Our target is an exported pseudoazurin from an unclassified Halobacteriovorax, possibly just one domain of that protein. Our binder is a nanobody, numbered sequentially along its chain rather than by an antibody scheme. Nothing here has been measured in a lab: every structure and every effect on binding is a computed prediction.

The target sequence: MFFEPSYLQINKGDTVTFKPMESFAHQPQSIFSPDGERKWQAEKGKSITVKFEKEGIHIYNCKFHFVMGMAGIIQVGKATNFEQAKNFIKTYQTKVAMRKERLIKNLNQVKN

The starting nanobody: EVQLVESGGGLVQAGGSLRLSCVASGIDFRLATLAWYRQPPGNERDWVATIAVFIIAYADSVKGRFTVSRDNAKNTLYLQMNSLEPEDTATYYCWDKKNKIWGQGTLVTVSS

Backbone model:
Amino acid sequence: MFFEPSYLQINKGDTVTFKPMESFAHQPQSIFSPDGERKWQAEKGKSITVKFEKEGIHIYNCKFHFVMGMAGIIQVGKATNFEQAKNFIKTYQTKVAMRKERLIKNLNQVKN
Amino acid sequence: EVQLVESGGGLVQAGGSLRLSCVASGIDFRLATLAWYRQPPGNERDWVATIAVFIIAYADSVKGRFTVSRDNAKNTLYLQMNSLEPEDTATYYCWDKKNKIWGQGTLVTVSS
Repeated sequence: MFFEPSYLQINKGDTVTFKPMESFAHQPQSIFSPDGERKWQAEKGKSITVKFEKEGIHIYNCKFHFVMGMAGIIQVGKATNFEQAKNFIKTYQTKVAMRKERLIKNLNQVKN
Repeated sequence: EVQLVESGGGLVQAGGSLRLSCVASGIDFRLATLAWYRQPPGNERDWVATIAVFIIAYADSVKGRFTVSRDNAKNTLYLQMNSLEPEDTATYYCWDKKNKIWGQGTLVTVSS
């Protein structure tokens, strides 16, 4: 179980809607952003539409499924905070039980 | 073999609507990540929208006017375009992320 696509590149101002699956209740949420604060969390089992205004690497997971490696990356424009994202992922990986390398592999897709 | 075939392009007056279709074969359509791109005359191919199992994303320039959708039973991706403007004039392409395959394109011309 994972987000697909797990890496998406967009431009400043673009929007992403995170959709629920009928078979599973998900709660997508921001866990890392360029400004250092979480900006959004969906209600359990509901979609959320997010407009991404801040350039850089944004990371999100599912509140209930993160231990199984359910996380993804949105790159907004340039990867202005790449090193901070890398450091965050190193710590985050210690909290994940399955597919620990998935998020760092997604970070390697980042284009500067 | 993977094949994407766009249709539905044509000439339309500003303010009008058009629905594009992209019929896919040779892919697992239910799980696919599919996108629309457009190439204005004399310009590079620009991203328009993406639809996947967990996300829908739109470029800021089309948000609220265009709607991407799919019919899994018909293996068909759609782009509903409303409130068309002359700046929307382009050849529109569908794209399959997994196989990195493009369709042939369908021309949309929006006149004043």

The nanobody lays its CDR2 alongside a target strand. Binder residues Phe54, Ile56 and Tyr58 make backbone hydrogen bonds with target Lys19, Thr17 and Thr15, respectively, much as neighbouring strands pair in a sheet. Between them, Ile55 and Ala57 rest on nonpolar target side chains. From the framework, Trp47 lies against target Ile10 and Asp14, and Asp60 forms a salt bridge with target Lys51.

We build each candidate on the best design so far, which we call the template.

## Candidate 1: Ile55→Glu

We begin in CDR2, where binder Ile55 sits against target Pro5, Val16 and Phe18. The predicted outcome of Ile55→Glu is a large loss of binding, and we keep the template. The complex no longer settles into a reliable pose. Presumably a carboxylate gives up its water on this oily patch and gets little in return.

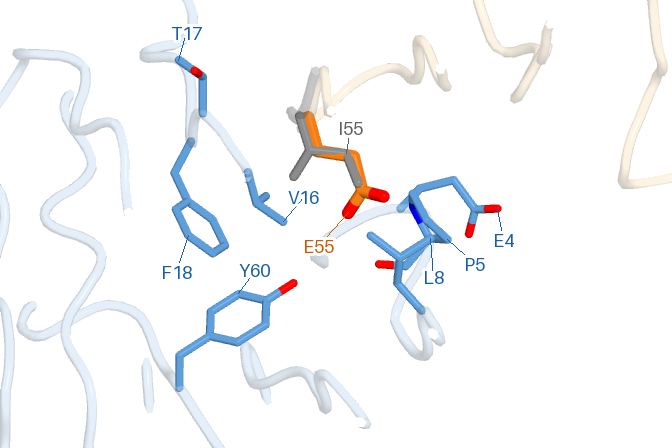
Ile55→Glu laid onto the template's pose near target Pro5, Val16 and Phe18, with the old side chain gray, the new one orange and target residues blue. In every panel, a dashed line is a polar contact in that particular model; the text goes by what most predictions agree on, which may be fewer bonds.

## Candidate 2: Val53→Asp and Ile55→Leu

Binder Val53 only grazes target Glu4 and Lys19, while Ile55 occupies the patch we just met. Val53→Asp with Ile55→Leu is likely an improvement, and this becomes our template. Asp53 just brushes target Lys19. Leu55 keeps target Pro5 and Val16 and trades Phe18 for Leu8, while binder Phe54 picks up Phe18. Leucine's shape may suit the patch, but we cannot divide the credit from this pair alone.

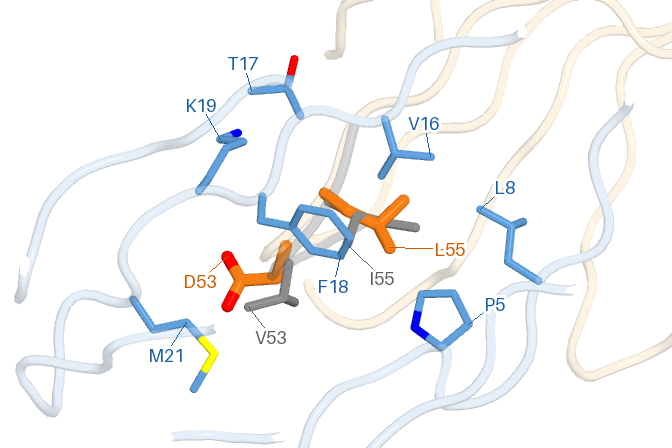
Val53→Asp and Ile55→Leu, with target Pro5, Leu8, Val16, Phe18 and Lys19.

## Candidate 3: Leu55→Tyr

Now we put a ring in place of binder Leu55, which touches target Pro5, Leu8 and Val16. What Leu55→Tyr does to predicted binding is reduce it, so leucine stays. Tyrosine reaches target Leu8, Val16 and Phe18 but lets go of Pro5. A large, flat side chain probably fits this surface less snugly.

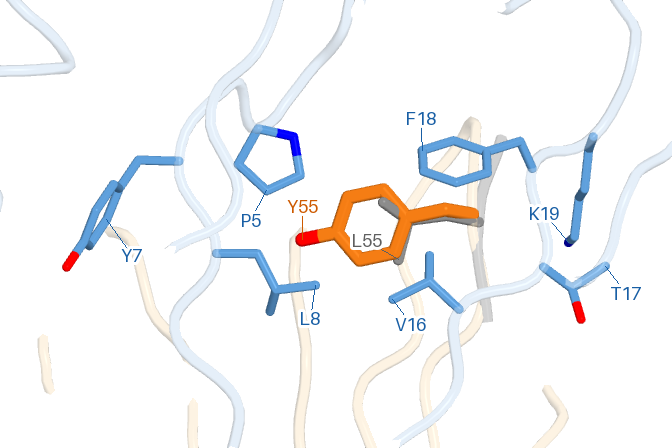
Leu55→Tyr, with target Pro5, Leu8, Val16 and Phe18.

## Candidate 4: Thr33→Asn

Over in CDR1, binder Thr33 leans on target Pro5. The computed verdict on Thr33→Asn is detrimental, and we leave it behind. Asparagine still touches that proline, but binder Leu55 loses target Leu8. Perhaps threonine's compact, branched shape helps seat the neighbouring loop.

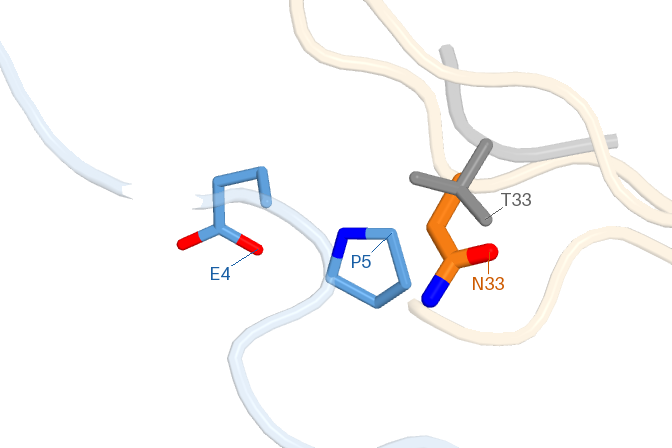
Thr33→Asn, with target Glu4 and Pro5.

## Candidate 5: Phe54→Ser

Binder Phe54 contacts target Phe3, Phe18, Met21 and Tyr60, and its backbone bonds to Lys19. The model suggests that Phe54→Ser leaves affinity higher than before, so we carry it forward.

Serine keeps target Phe3 and the Lys19 bond. It adds hydrogen bonds to the backbone of target Glu4, through both its own backbone and its hydroxyl, and binder Leu55 gains target Phe18. We can infer that a small donor meeting the target's main chain is worth more here than a broad greasy contact.

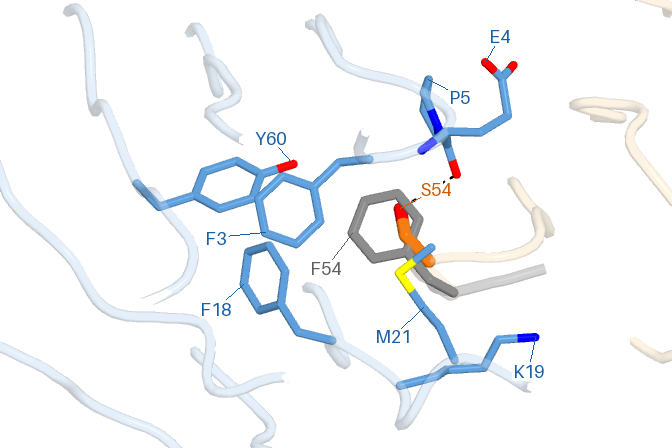
Phe54→Ser, with target Phe3, Glu4, Phe18, Lys19, Met21 and Tyr60.

## Candidate 6: Leu55→Phe and Tyr58→Phe

Binder Leu55 now covers target Pro5, Leu8, Val16 and Phe18, and Tyr58 pairs its backbone with target Thr15. The predicted outcome of Leu55→Phe with Tyr58→Phe is a steep loss of binding, and the template stands. No dependable pose emerges. After tyrosine's showing at 55, we might suspect the ring there, though two things have changed.

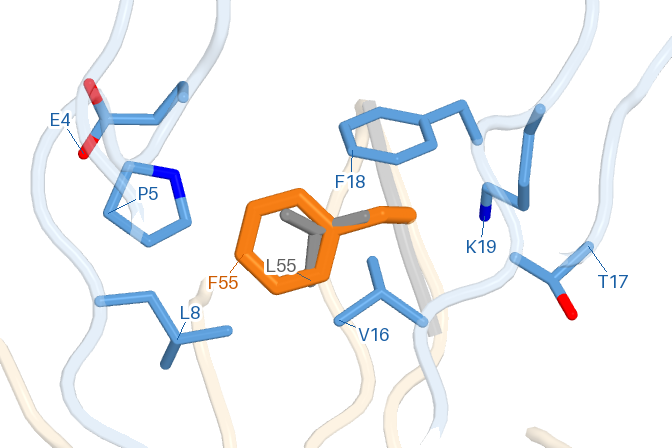
Leu55→Phe, one of this candidate's substitutions, with target Pro5, Leu8, Val16 and Phe18.

## Candidate 7: Ser54→Phe and Lys97→His

Binder Ser54 touches target Phe3 and bonds to Glu4 and Lys19. In CDR3, Lys97 rests on target Pro5. Ser54→Phe with Lys97→His is likely a major setback, and we take neither.

Phe54 contacts target Phe3 and Met21 and keeps the Lys19 bond, but both Glu4 bonds disappear. His97 leaves Pro5 and scarcely reaches Glu4. Binder Thr33 also loses a hydrogen bond to target Glu4, and Leu55 loses Phe18. The lost bonding around Glu4 is a plausible cause, although histidine may share the blame.

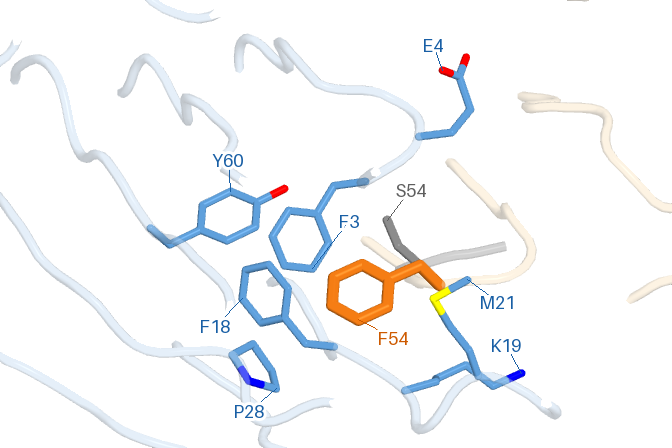
Ser54→Phe, one of this candidate's substitutions, with target Phe3, Glu4, Lys19 and Met21.

## Candidate 8: Ile56→Ser and Ala57→Tyr

Binder Ile56 pairs with the backbone of target Thr17 and lies against Lys19, while Ala57 touches target Val16. What Ile56→Ser with Ala57→Tyr does to modelled binding is cut it sharply, so both are dropped. We get no trustworthy pose to inspect. Serine may support the strand less well than isoleucine, tyrosine may crowd the space alanine fills, or both.

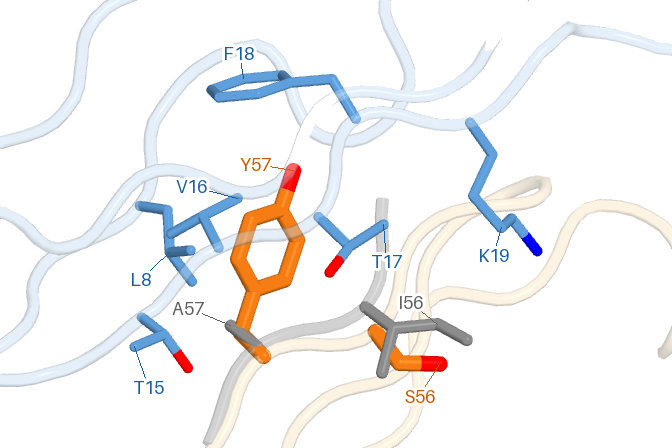
Ile56→Ser and Ala57→Tyr laid onto the template's pose, with target Val16, Thr17 and Lys19.

## Candidate 9: Lys97→Arg

We return to binder Lys97 and its contact with target Pro5. For Lys97→Arg, the computed verdict is inconsequential, and lysine stays. Arginine leaves the proline and hydrogen bonds to the backbone of target Tyr7, while binder Leu55 loses target Phe18. The gain and the losses may simply cancel.

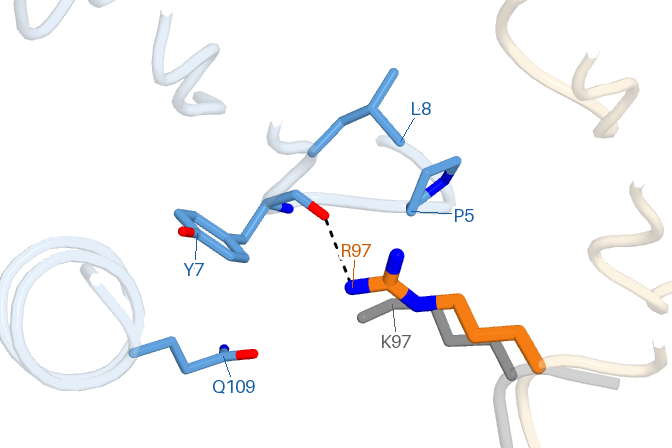
Lys97→Arg, with target Pro5, Tyr7 and Leu8.

## Candidate 10: Ala52→Gly

Binder Ala52, in CDR2, uses its backbone to hydrogen bond with target Lys19. The model suggests that Ala52→Gly raises affinity, and we have a new template. Glycine keeps that bond, and binder Asp53 gains a backbone pairing with target Glu4. Removing the methyl group probably gives the loop room or freedom to meet the target's main chain.

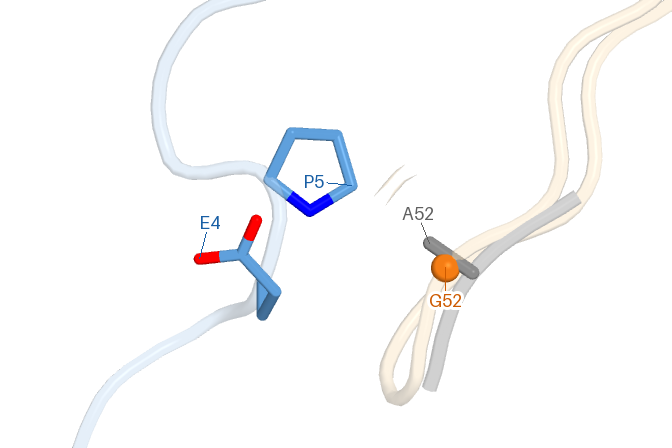
Ala52→Gly, with target Glu4 and Pro5.

## Candidate 11: Leu55→Ile

Here we swap binder Leu55, lying on target Pro5, Leu8, Val16 and Phe18, for its isomer. The predicted outcome of Leu55→Ile is a loss of binding, so we keep leucine. Isoleucine misses target Leu8, and binder Gly52 loses its bond to target Lys19. With size unchanged, the branch point seems to matter: leucine forks farther from the backbone and spans the whole patch.

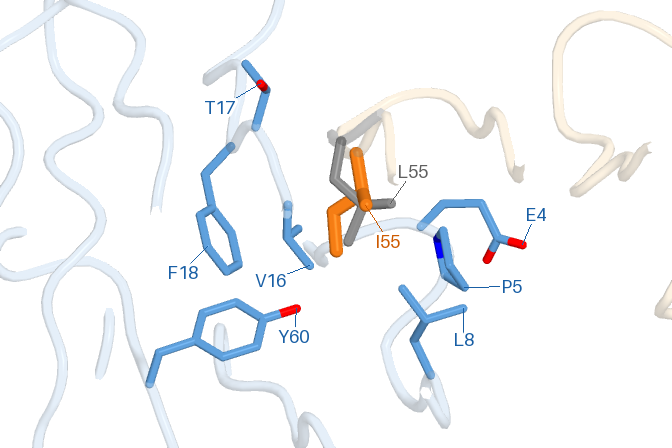
Leu55→Ile, with target Pro5, Leu8, Val16 and Phe18.

## Candidate 12: Arg30→Thr and Tyr58→Glu

Binder Arg30, in CDR1, has no lasting contact with the target, and Tyr58 holds target Thr15 through its backbone. Arg30→Thr with Tyr58→Glu is likely a wash, and the template is unchanged. Thr30 also stays clear of the target, and Glu58 keeps the backbone bond, though binder Ala57 loses target Val16. Neither original side chain appears to contribute much.

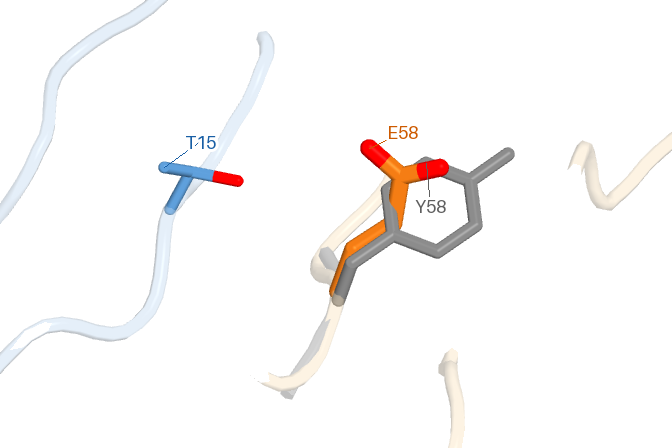
Tyr58→Glu, one of this candidate's substitutions, with target Thr15.

## Candidate 13: Tyr58→Phe

This time we remove only the hydroxyl of binder Tyr58, the backbone partner of target Thr15. What Tyr58→Phe does to predicted binding is essentially nothing, and tyrosine stays. The bond survives, as we would expect of a main-chain contact. This points to Phe55 as the likelier trouble in candidate 6, though the template has changed slightly since.

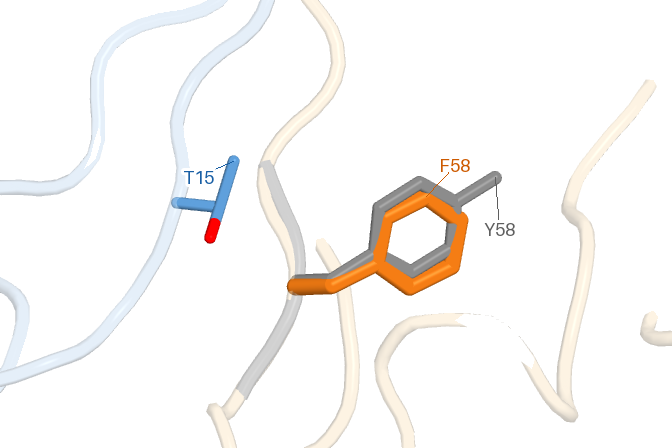
Tyr58→Phe, with target Thr15.

## Candidate 14: Asp53→Val and Ser54→Phe

These substitutions restore two starting residues. Binder Asp53 and Ser54 both bond to the backbone of target Glu4, and Ser54 also bonds to Lys19 and touches Phe3 and Met21. The computed verdict on Asp53→Val with Ser54→Phe is detrimental, so we keep the template.

The backbone pairings all survive, Val53 adds contact with target Glu4, and Phe54 adds target Phe2. What goes missing is the bond from serine's hydroxyl. That fits candidate 5, though we cannot separate out valine's part.

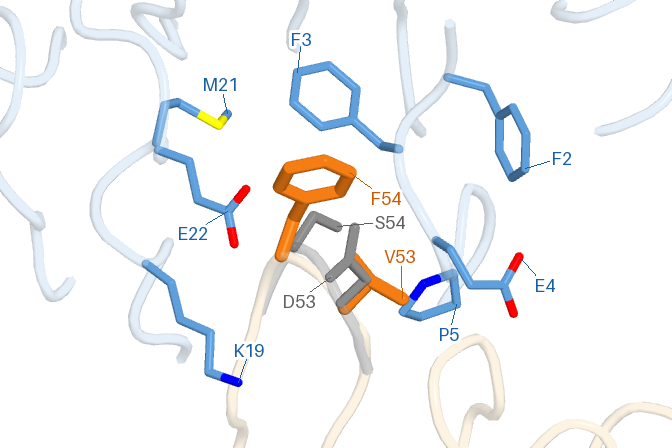
Asp53→Val and Ser54→Phe, with target Phe2, Phe3, Glu4, Lys19 and Met21.

## Candidate 15: Thr33→Leu and Ile51→Ser

Binder Thr33 hydrogen bonds to target Glu4 and touches Pro5, while Ile51 in CDR2 hardly reaches target Lys19. The model suggests that Thr33→Leu with Ile51→Ser leaves affinity far lower, and we discard both.

Leu33 keeps the proline but cannot make the side-chain bond, and Ser51 has no consistent target contact. Binder Asp53 gains packing against target Glu4, while Trp47 loses target Ile10. The missing bond may matter, or serine may weaken the nanobody's own core beneath CDR2.

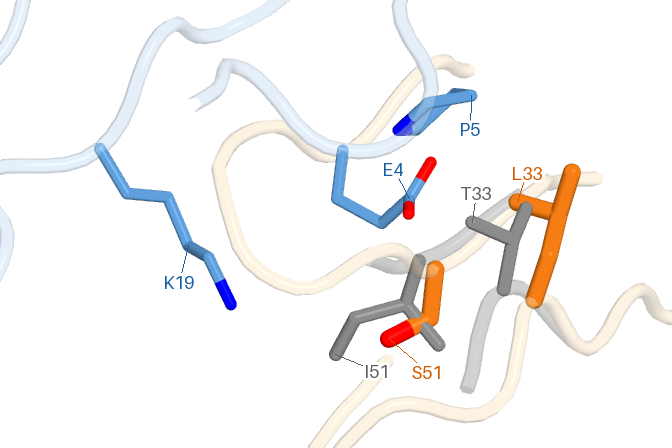
Thr33→Leu and Ile51→Ser, with target Glu4, Pro5 and Lys19.

## Candidate 16: Gly52→Ser and Leu55→Thr

Binder Gly52 bonds to target Lys19, and Leu55 spans target Pro5, Leu8, Val16 and Phe18. The predicted outcome of Gly52→Ser with Leu55→Thr is a heavy loss of binding, and neither goes forward.

Both new residues hydrogen bond to the backbone of target Glu4, and Ser52 keeps Lys19. But Thr55 retains only Pro5 from the patch, binder Asp53 and Ser54 lose their backbone pairing with Glu4, and Ser54 loses target Phe3. The new bonds apparently cannot repay what is given up.

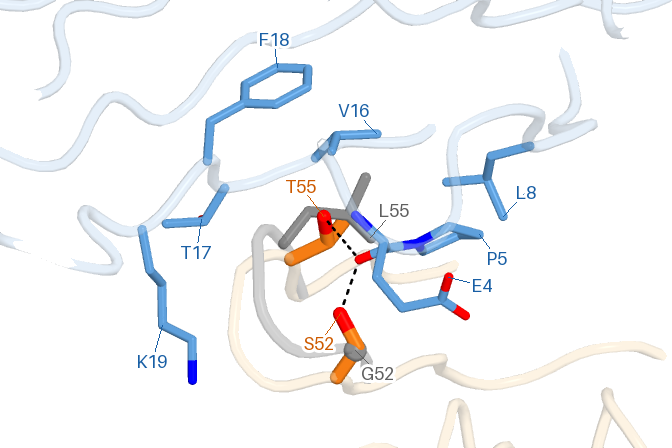
Gly52→Ser and Leu55→Thr, with target Glu4, Pro5, Leu8, Val16, Phe18 and Lys19.

## Candidate 17: Thr50→Lys

Binder Thr50, in CDR2, sits against target Leu8. Thr50→Lys is likely a severe setback, so threonine stays. Lysine keeps Leu8 and bonds to the backbone of target Gln9, and binder Ser54, Leu55 and Lys97 gain contacts too. Yet Leu55 loses target Pro5 and Leu8, and Gly52 loses its bond to target Lys19. The long, charged side chain probably nudges CDR2 out of its seat.

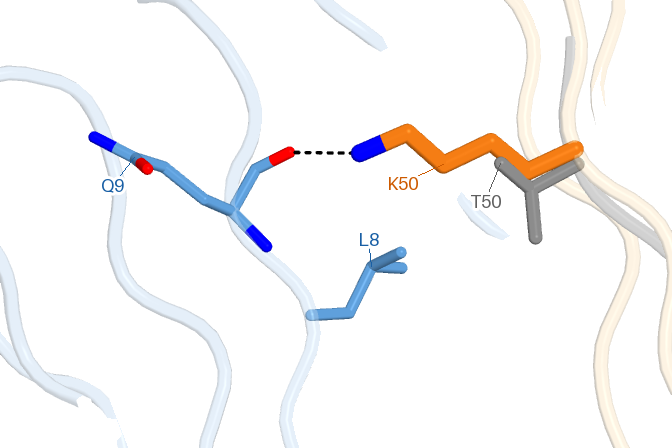
Thr50→Lys, with target Leu8 and Gln9.

## The design and its target

Our best design is candidate 10, carrying Ala52→Gly, Val53→Asp, Phe54→Ser and Ile55→Leu. It is predicted to bind far better than the start, with a confidently modelled interface.

Its sequence: EVQLVESGGGLVQAGGSLRLSCVASGIDFRLATLAWYRQPPGNERDWVATIGDSLIAYADSVKGRFTVSRDNAKNTLYLQMNSLEPEDTATYYCWDKKNKIWGQGTLVTVSS

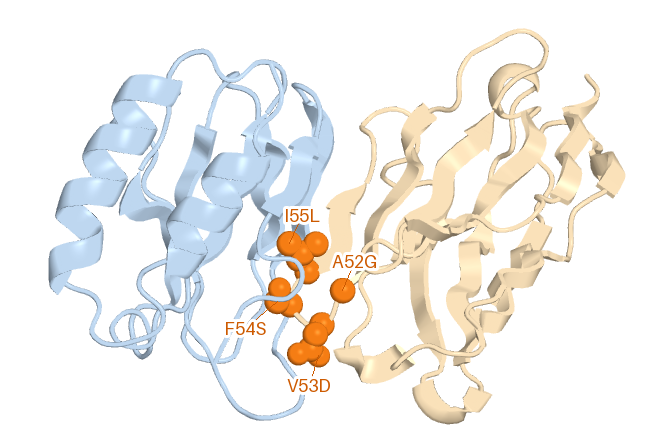
The whole final complex, with the target pale blue, the binder pale orange and the side chains that differ from the start as orange spheres.

So what does this target want? The predictions favor a CDR2 whose backbone pairs with target Glu4, Thr15, Thr17 and Lys19. They favor glycine at binder position 52, apparently for room or flexibility, and serine at 54, whose hydroxyl reaches the Glu4 backbone. At 55 they favor leucine, covering target Pro5, Leu8, Val16 and Phe18.

Around that core, they favor keeping binder Thr33 beside target Glu4 and Pro5, and Thr50 against target Leu8. Binder Asp53, Ile56 and Ala57 belong to the interface but were never changed alone, and the framework contacts of Trp47, Asp60 and Lys63 remain untested. Position 58 seems tolerant because it works through its backbone, and 97 accepts lysine or arginine.

The predictions argue against charge, rings or branching next to the backbone at 55, phenylalanine at 54, asparagine at 33 and lysine at 50. Above all, they disfavor new contacts that come at the cost of the backbone pairing or leucine's place on the nonpolar patch.